The target is a bacterial protein tyrosine phosphatase.

Target sequence: MIHVLFVCLGNICRSPMAEAVFRHLVAEAGLSDQIAVDSAGLGGWHEGEAPHHGTQEVLRKRQIAYDTIVARQIRKEDFASFDYIVCMDEENLAGLRGRAPAGKKLYRLLDFAPELPERNVEDPYYTGRFEHVYRLVEAGCRGLLKHLCAEHGLIYPAD

Starting minibinder sequence: QEELSEEAEDFIWAIQNEFYEFLERVMRRAKEAGMDPKKHREIQRIMFREFQEIMEEVREELAR

The predicted pose of the binder on its target:
């Protein structure tokens, strides 16, 4: 089982969206028994909350499930339990480095979408641009799934 | 990469948690003051970056 953790600051906008989108793509690929998905925040002040309404809206519009997603803070054991820890922007990456054990590989989501000019997924909490963020997240998640399939010898059905 | 004792790791995690609580309080005060959301975001970004740079040095010292 490959474990993927998406991380942003508060775990209500970007990382729940990425979790939901990626879980949806994994299910469409028939890989749900091989890839597990979760999300967490660097900060813990939203613990127990559902995704932000803006995130819910873009997911609902696309019939992507999010009903099981609840905000939580990242824990020490997450660095041992998750094979891929994938964050949204440069600040998230710095925060993860401040907690991660030596040698743990950390990724930004858009590292998996090199065709895009953006390197960071902006925080829609401040910008309100949830649709734009969705498009970046979808692109990154598709690239991540393709990467996992190539790296772990899984069949990527779009090929 | 620095290898830390369990006690040093616990200290790092405690300080990081304290910073995130402090950051939340600063952001709440900015919102209550009616600060422009873009300026609010920029202040958060500055504080976050500078703190993580400080913690990089703290981690190096603890690893010595």

All structures and changes in binding described here are computed predictions, not measurements.

The replacement Q16R, in the binder's first helix, lowers predicted affinity relative to the starting design. Binder Gln16 hydrogen-bonds to the backbone of target Gly98 and lies against target Arg99. Arginine keeps both interactions and adds packing against Gly98, but binder Gln52 loses its contact with target Gly95. That loss, or the placement of a positive charge beside Arg99, may account for the penalty. The starting design remains the running best.

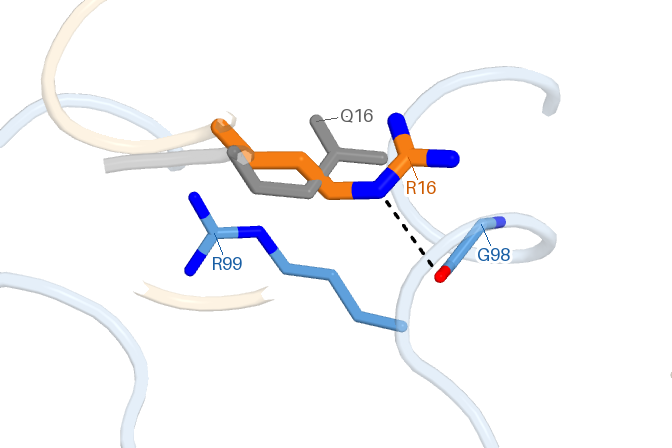
Q16R beside target Gly98 and Arg99, with the old side chain in gray, the new one in orange and the target's residues in blue. Each close-up shows one of several predicted models, with close polar atoms joined by dashes; a bond that most other predictions lack is treated as absent in the text.

Q1Y/R59N, which alters the binder's N-terminus and second helix, leaves predicted affinity about the same and is not retained. Tyrosine rests on target Arg97, whereas glutamine met target Ala102. The shorter asparagine loses the hydrogen bond from binder Arg59 to the backbone of target Gly98, while binder Met27 gains contact with target Trp45. These changes may offset one another, or each may matter little.

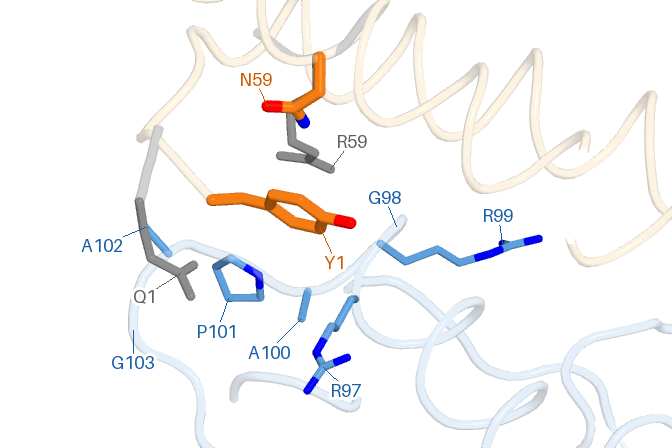
Q1Y/R59N with the target segment from Arg97 to Gly103.

With W13Q/R59I, one replacement in each helix, predicted affinity is far lower. In the running best, the indole of binder Trp13 sits against target Ile74, Arg75, Lys76, Phe79 and Arg99, where nonpolar groups and the aliphatic stems of basic side chains suit a broad ring. Glutamine offers no such surface, and isoleucine cannot reproduce the side-chain hydrogen bond of binder Arg59. The variant cannot be placed reliably on the target, so its contacts are unknown.

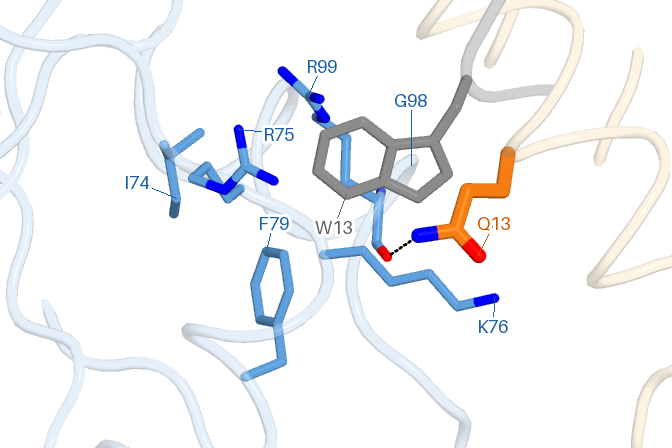
W13Q among target Ile74, Arg75, Lys76, Phe79 and Arg99.

For W13Y/Q44N, the predicted effect is strongly negative, and again no dependable bound structure emerges. Tyrosine keeps binder position 13 aromatic, but with a smaller ring and a polar tip. Binder Gln44, in the second helix, only grazes target Leu9 and Tyr126 before its replacement. Loss of the indole is a plausible common cause in this variant and the preceding one, although neither isolates it.

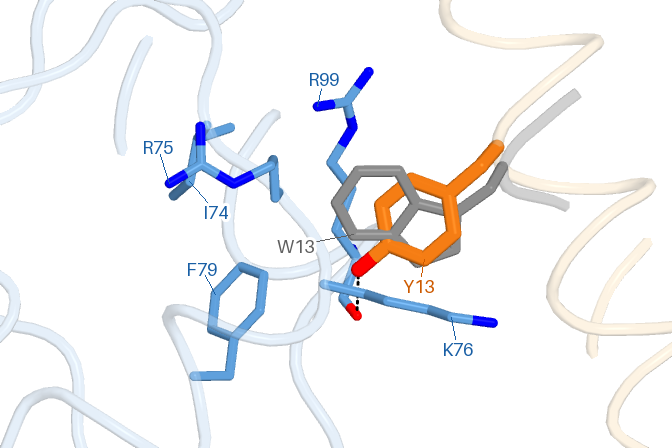
W13Y with target Ile74, Arg75, Lys76, Phe79 and Arg99.

R45S, in the second helix, gives higher predicted affinity. Binder Arg45 lies against target Glu91 without forming a salt bridge, despite their opposite charges, whereas serine makes a hydrogen bond to that glutamate. A short hydroxyl side chain probably supplies a defined polar interaction without the cost of ordering a long, flexible one. The variant also loses the contact of binder Gln1 with target Ala102. It becomes the running best.

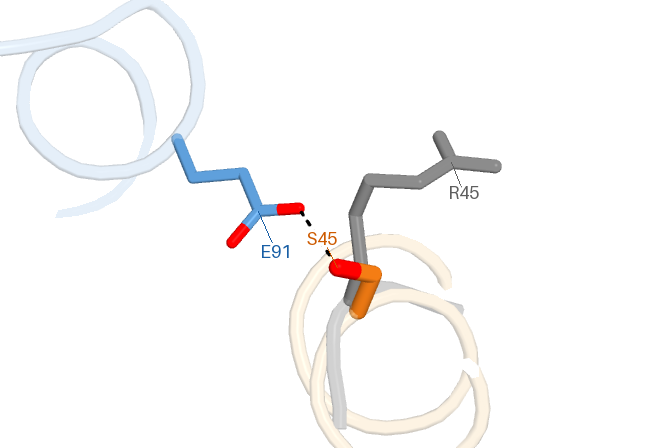
R45S next to target Glu91.

Adding P37K/Q52N, both in the second helix, has a large negative predicted effect. Binder Pro37 only brushes target Tyr126, while lysine lies along that ring and hydrogen-bonds to the backbone of target Tyr125. Binder Gln52 covers target Ala94 and Gly95, but asparagine retains only Ala94, and binder Phe48 also loses Gly95. The losses on this target helix may outweigh the gains at the tyrosine loop, and the pair is dropped.

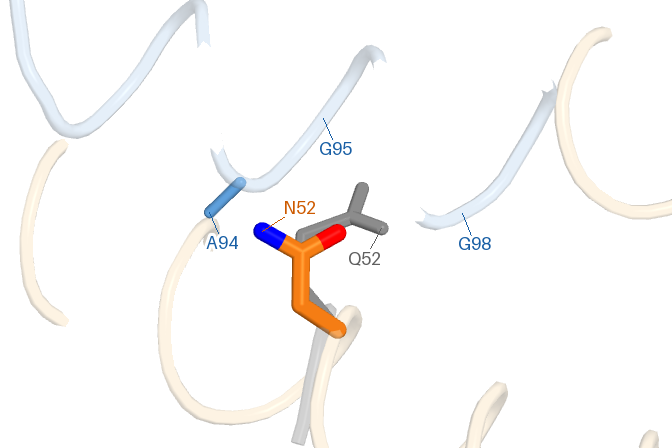
Q52N facing target Ala94, Gly95 and Gly98.

Y20A/K31E, in the first helix, makes predicted affinity much lower. Binder Tyr20 spans target Leu9, Leu42, Gly43, Trp45 and Arg99, a surface that the methyl group of alanine could not cover. Binder Lys31, whose charge is reversed, has only a marginal contact with target Tyr125. Removal of the ring seems the likelier cause, but the replacements are not separated, and the variant's position on the target is too uncertain to interpret.

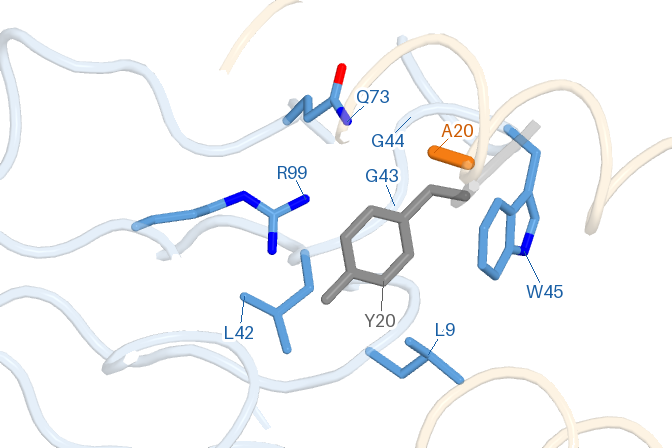
Y20A amid target Leu9, Leu42, Gly43, Trp45 and Arg99.

The predicted effect of E24G/R41H is positive. In the first helix, glycine removes a glutamate that lay against target Trp45, and neighboring binder Leu23 now meets the indole, plausibly a better partner for it than a carboxylate. In the second helix, histidine preserves the packing of binder Arg41 against target Tyr126 but gives up its salt bridge to target Glu91. Binder Gln44 meanwhile shifts its hydrogen bond from Tyr126 to Glu91, and binder Tyr20 loses contact with target Leu9. Either replacement could drive the gain, and both join R45S in the running best.

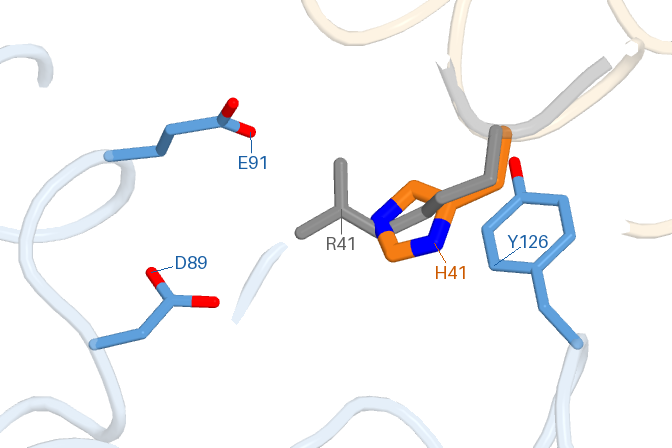
R41H near target Asp89, Glu91 and Tyr126.

Q52N alone lowers predicted affinity. Asparagine has the same amide as glutamine but is one methylene shorter, so packing against target Gly95 dwindles to a faint touch on Ala94 and Gly95. Glycine leaves the target's helical backbone exposed, and the longer side chain appears better able to reach it. Rearranged hydrogen bonds around target Arg99 do not compensate, and binder Gln52 stays.

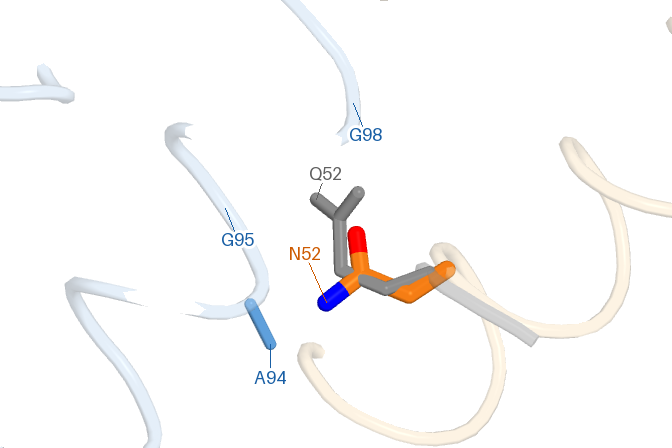
Q52N alongside target Ala94, Gly95 and Gly98.

With P37K/E42R in the second helix, predicted affinity is higher. Binder Lys37 again hydrogen-bonds to the backbone of target Tyr125 and rests on Tyr126. Its methylene chain suits an aromatic face, and it offers hydrogen-bond donors that proline lacks. Binder position 42 makes no persistent target contact as either glutamate or arginine. The contacts therefore point to the lysine, although an effect of the charge reversal cannot be excluded. Both replacements are carried forward.

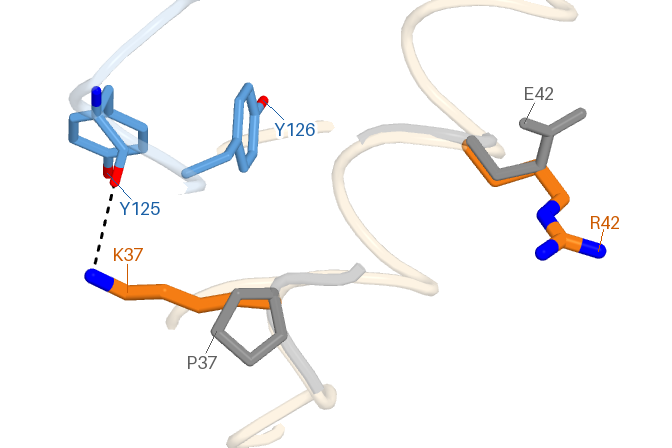
P37K/E42R with target Tyr125 and Tyr126.

I12V, in the first helix, has an essentially neutral predicted effect and is not adopted. Isoleucine and valine both merely skim target Gly98, so the missing carbon probably contributes little at this edge of the interface.

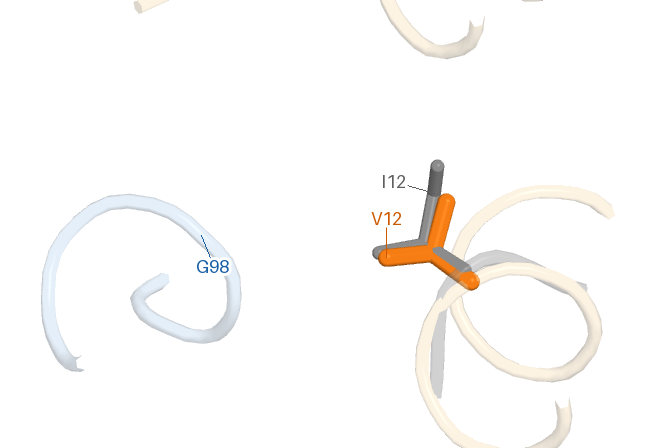
I12V near target Gly98.

Q52N/E53A, at adjacent positions of the second helix, yields lower predicted affinity. Binder Asn52 again makes only glancing contact with target Ala94 and Gly95, while binder position 53 has no lasting target partner before or after. The result resembles that of Q52N alone, suggesting that the shortened amide is sufficient to explain it.

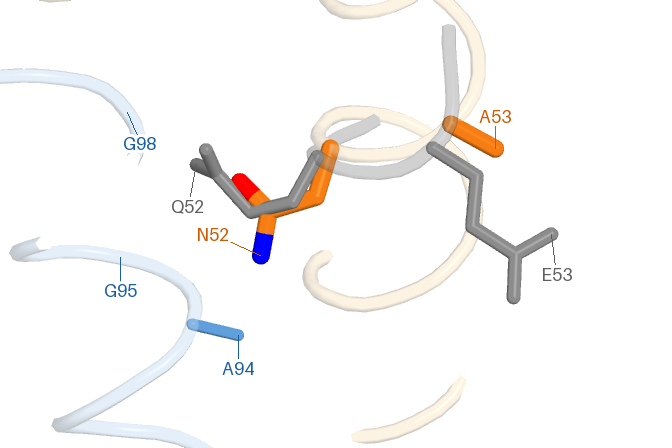
Q52N/E53A with target Ala94, Gly95 and Gly98.

When Q52N is made by itself in the running best that now includes Lys37 and Arg42, the predicted effect is negative. Packing against target Gly95 weakens as before. Binder Gln16 gains a hydrogen bond to target Arg99, but binder Tyr20 loses its contact with that residue. The preference for glutamine thus persists despite the added contacts at the target's tyrosine loop.

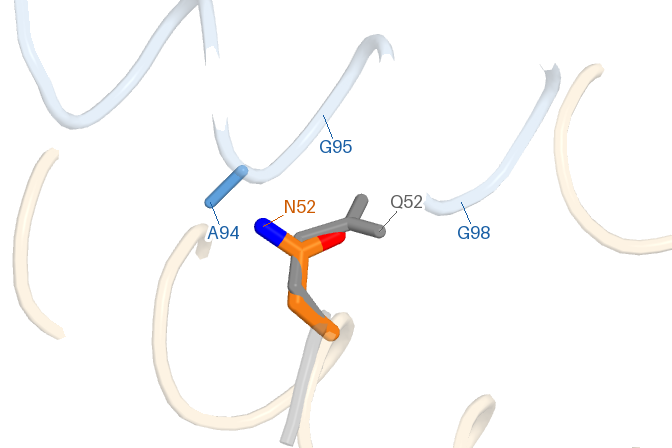
Q52N opposite target Ala94, Gly95 and Gly98.

L23G, in the first helix, lowers predicted affinity sharply. Binder Leu23 provides a nonpolar surface for target Trp45, and glycine has no side chain to take its place. The disturbance extends to the second helix, where binder Phe48 loses target Leu42 and Glu91, and binder Gln44 loses its hydrogen bond to Glu91. Leucine may therefore help seat both helices, and glycine may also loosen the one it occupies.

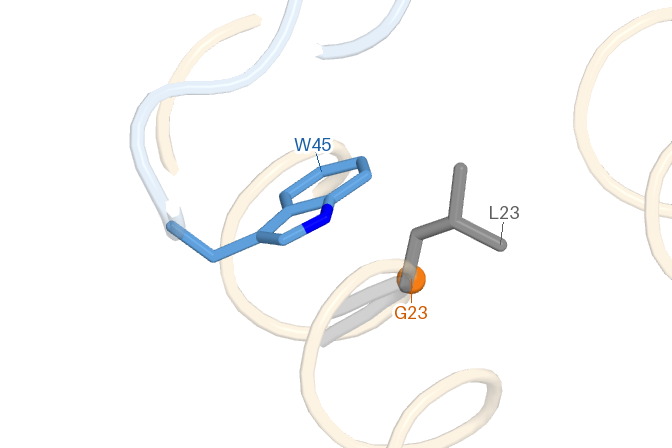
L23G beside target Trp45.

After E2D, in the binder's N-terminal loop, predicted affinity is practically unchanged. A slight contact with target Ala102 disappears, as does the hydrogen bond from binder Gln16 to the backbone of target Gly98. Neither seems decisive here, and the running best keeps its glutamate.

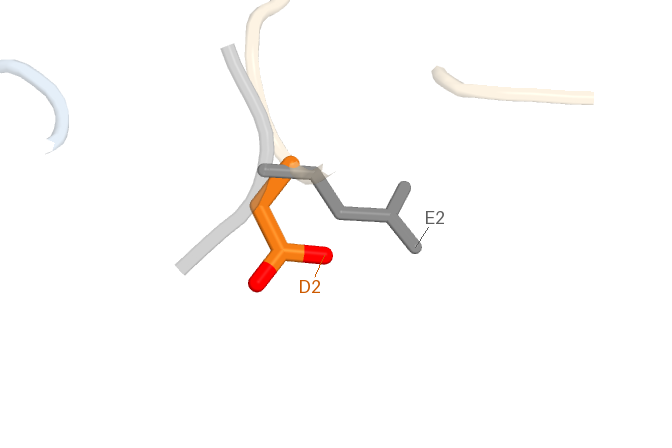
E2D in the binder, with no target residue close enough to be drawn.

N17D/Q52N has a negative predicted effect. In the first helix, the hydrogen bond from binder Asn17 to target Arg99 becomes a salt bridge with aspartate, a chemically reasonable pairing. Binder Asn52, however, again falls short of close packing against target Gly95. The salt bridge does not overcome the penalty associated with Q52N, and its value alone remains unknown.

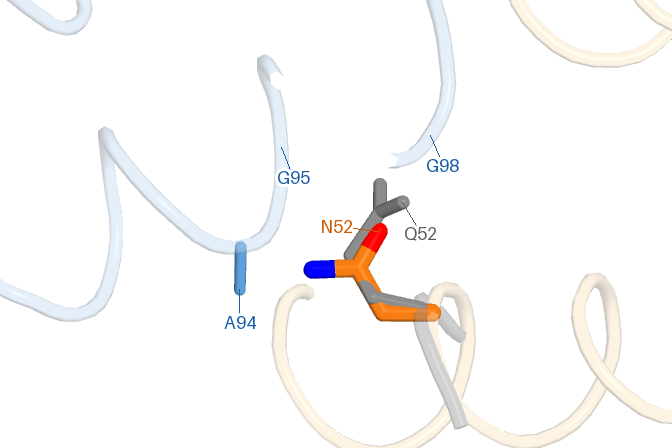
Q52N shown with target Ala94, Gly95 and Gly98.

For G24L, in the first helix, predicted affinity is far lower. Leucine lies against target Trp45, which glycine scarcely reaches, so the local contact looks favorable. Elsewhere, however, binder Gln44 turns from target Glu91 back to Tyr126, and binder Phe48 loses target Leu9. Since Gln44 also engaged Tyr126 when binder position 24 was glutamate, bulk here may shift how the binder sits, whether the side chain is charged or nonpolar. Glycine is retained.

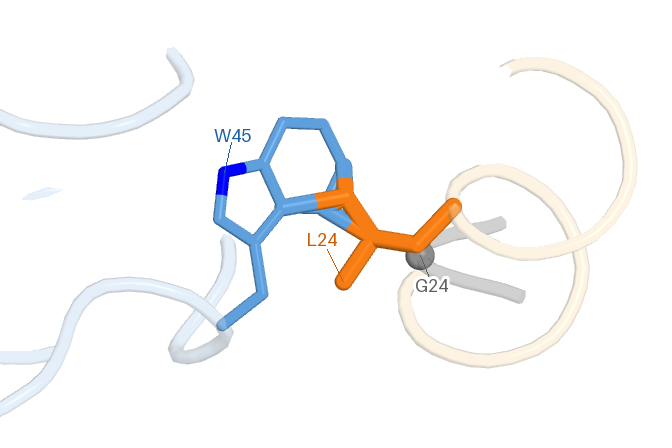
G24L next to target Trp45.

Q16A/Q52N, with a replacement in each helix, results in lower predicted affinity. Binder Ala16 still touches target Arg99 but lacks glutamine's hydrogen bond to the backbone of target Gly98, and binder Asn52 meets target Ala94 instead of Gly95. The hydrogen bonds from binder Asn17 to target Arg99 and from binder Gln44 to target Glu91 also vanish. Because Q52N is unfavorable alone, the contribution of alanine is unresolved.

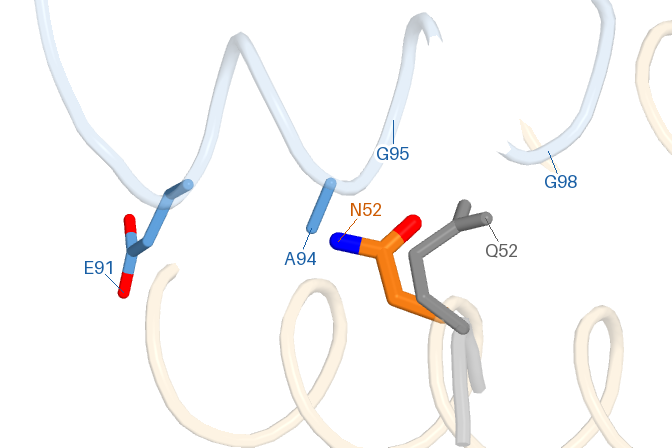
Q52N with target Glu91, Ala94, Gly95 and Gly98.

The best design overall carries E24G/P37K/R41H/E42R/R45S. Its interface is modelled with confidence, and its predicted affinity is far higher than that of the starting design.

Final sequence: QEELSEEAEDFIWAIQNEFYEFLGRVMRRAKEAGMDKKKHHRIQSIMFREFQEIMEEVREELAR

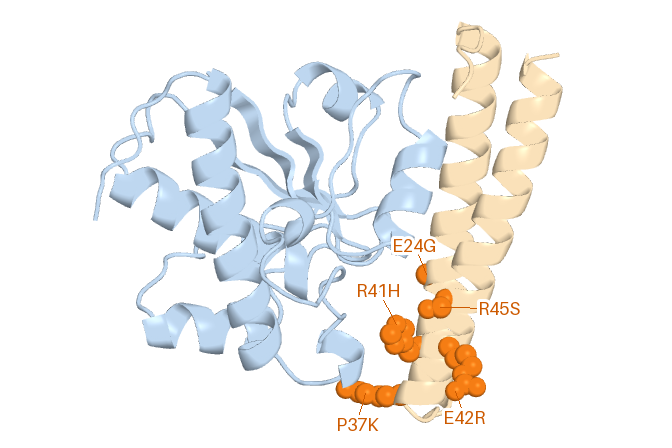
The whole final complex, with the target in pale blue, the binder in pale orange and the side chains that differ from the start as orange spheres.

Against this target, the predictions favor a first helix with large side chains that pack broadly: binder Trp13 against target Arg75, Lys76, Phe79 and Arg99, binder Tyr20 across target Leu42, Gly43, Trp45 and Arg99, and binder Leu23 on target Trp45, with glycine beside it at position 24. The case for the aromatic residues rests on paired replacements, whereas Leu23 is tested alone.

On the second helix, they favor a small hydrogen-bonding residue, binder Ser45, opposite target Glu91, and the full length of binder Gln52 at target Gly95. Binder Lys37 and His41 suit the loop bearing target Tyr125 and Tyr126, although each enters with another replacement. Binder Phe48, which covers target Leu9, Leu42, Glu91 and Gly95, and binder Gln44, which hydrogen-bonds to Glu91, appear to support this face, but neither is varied alone.

The predictions disfavor shrinking binder positions 13, 20, 23 or 52, placing arginine at 16, and adding leucine's bulk at 24. A new local contact is best judged together with what happens to the rest of the interface, particularly along the target helix that carries Glu91 and Gly95.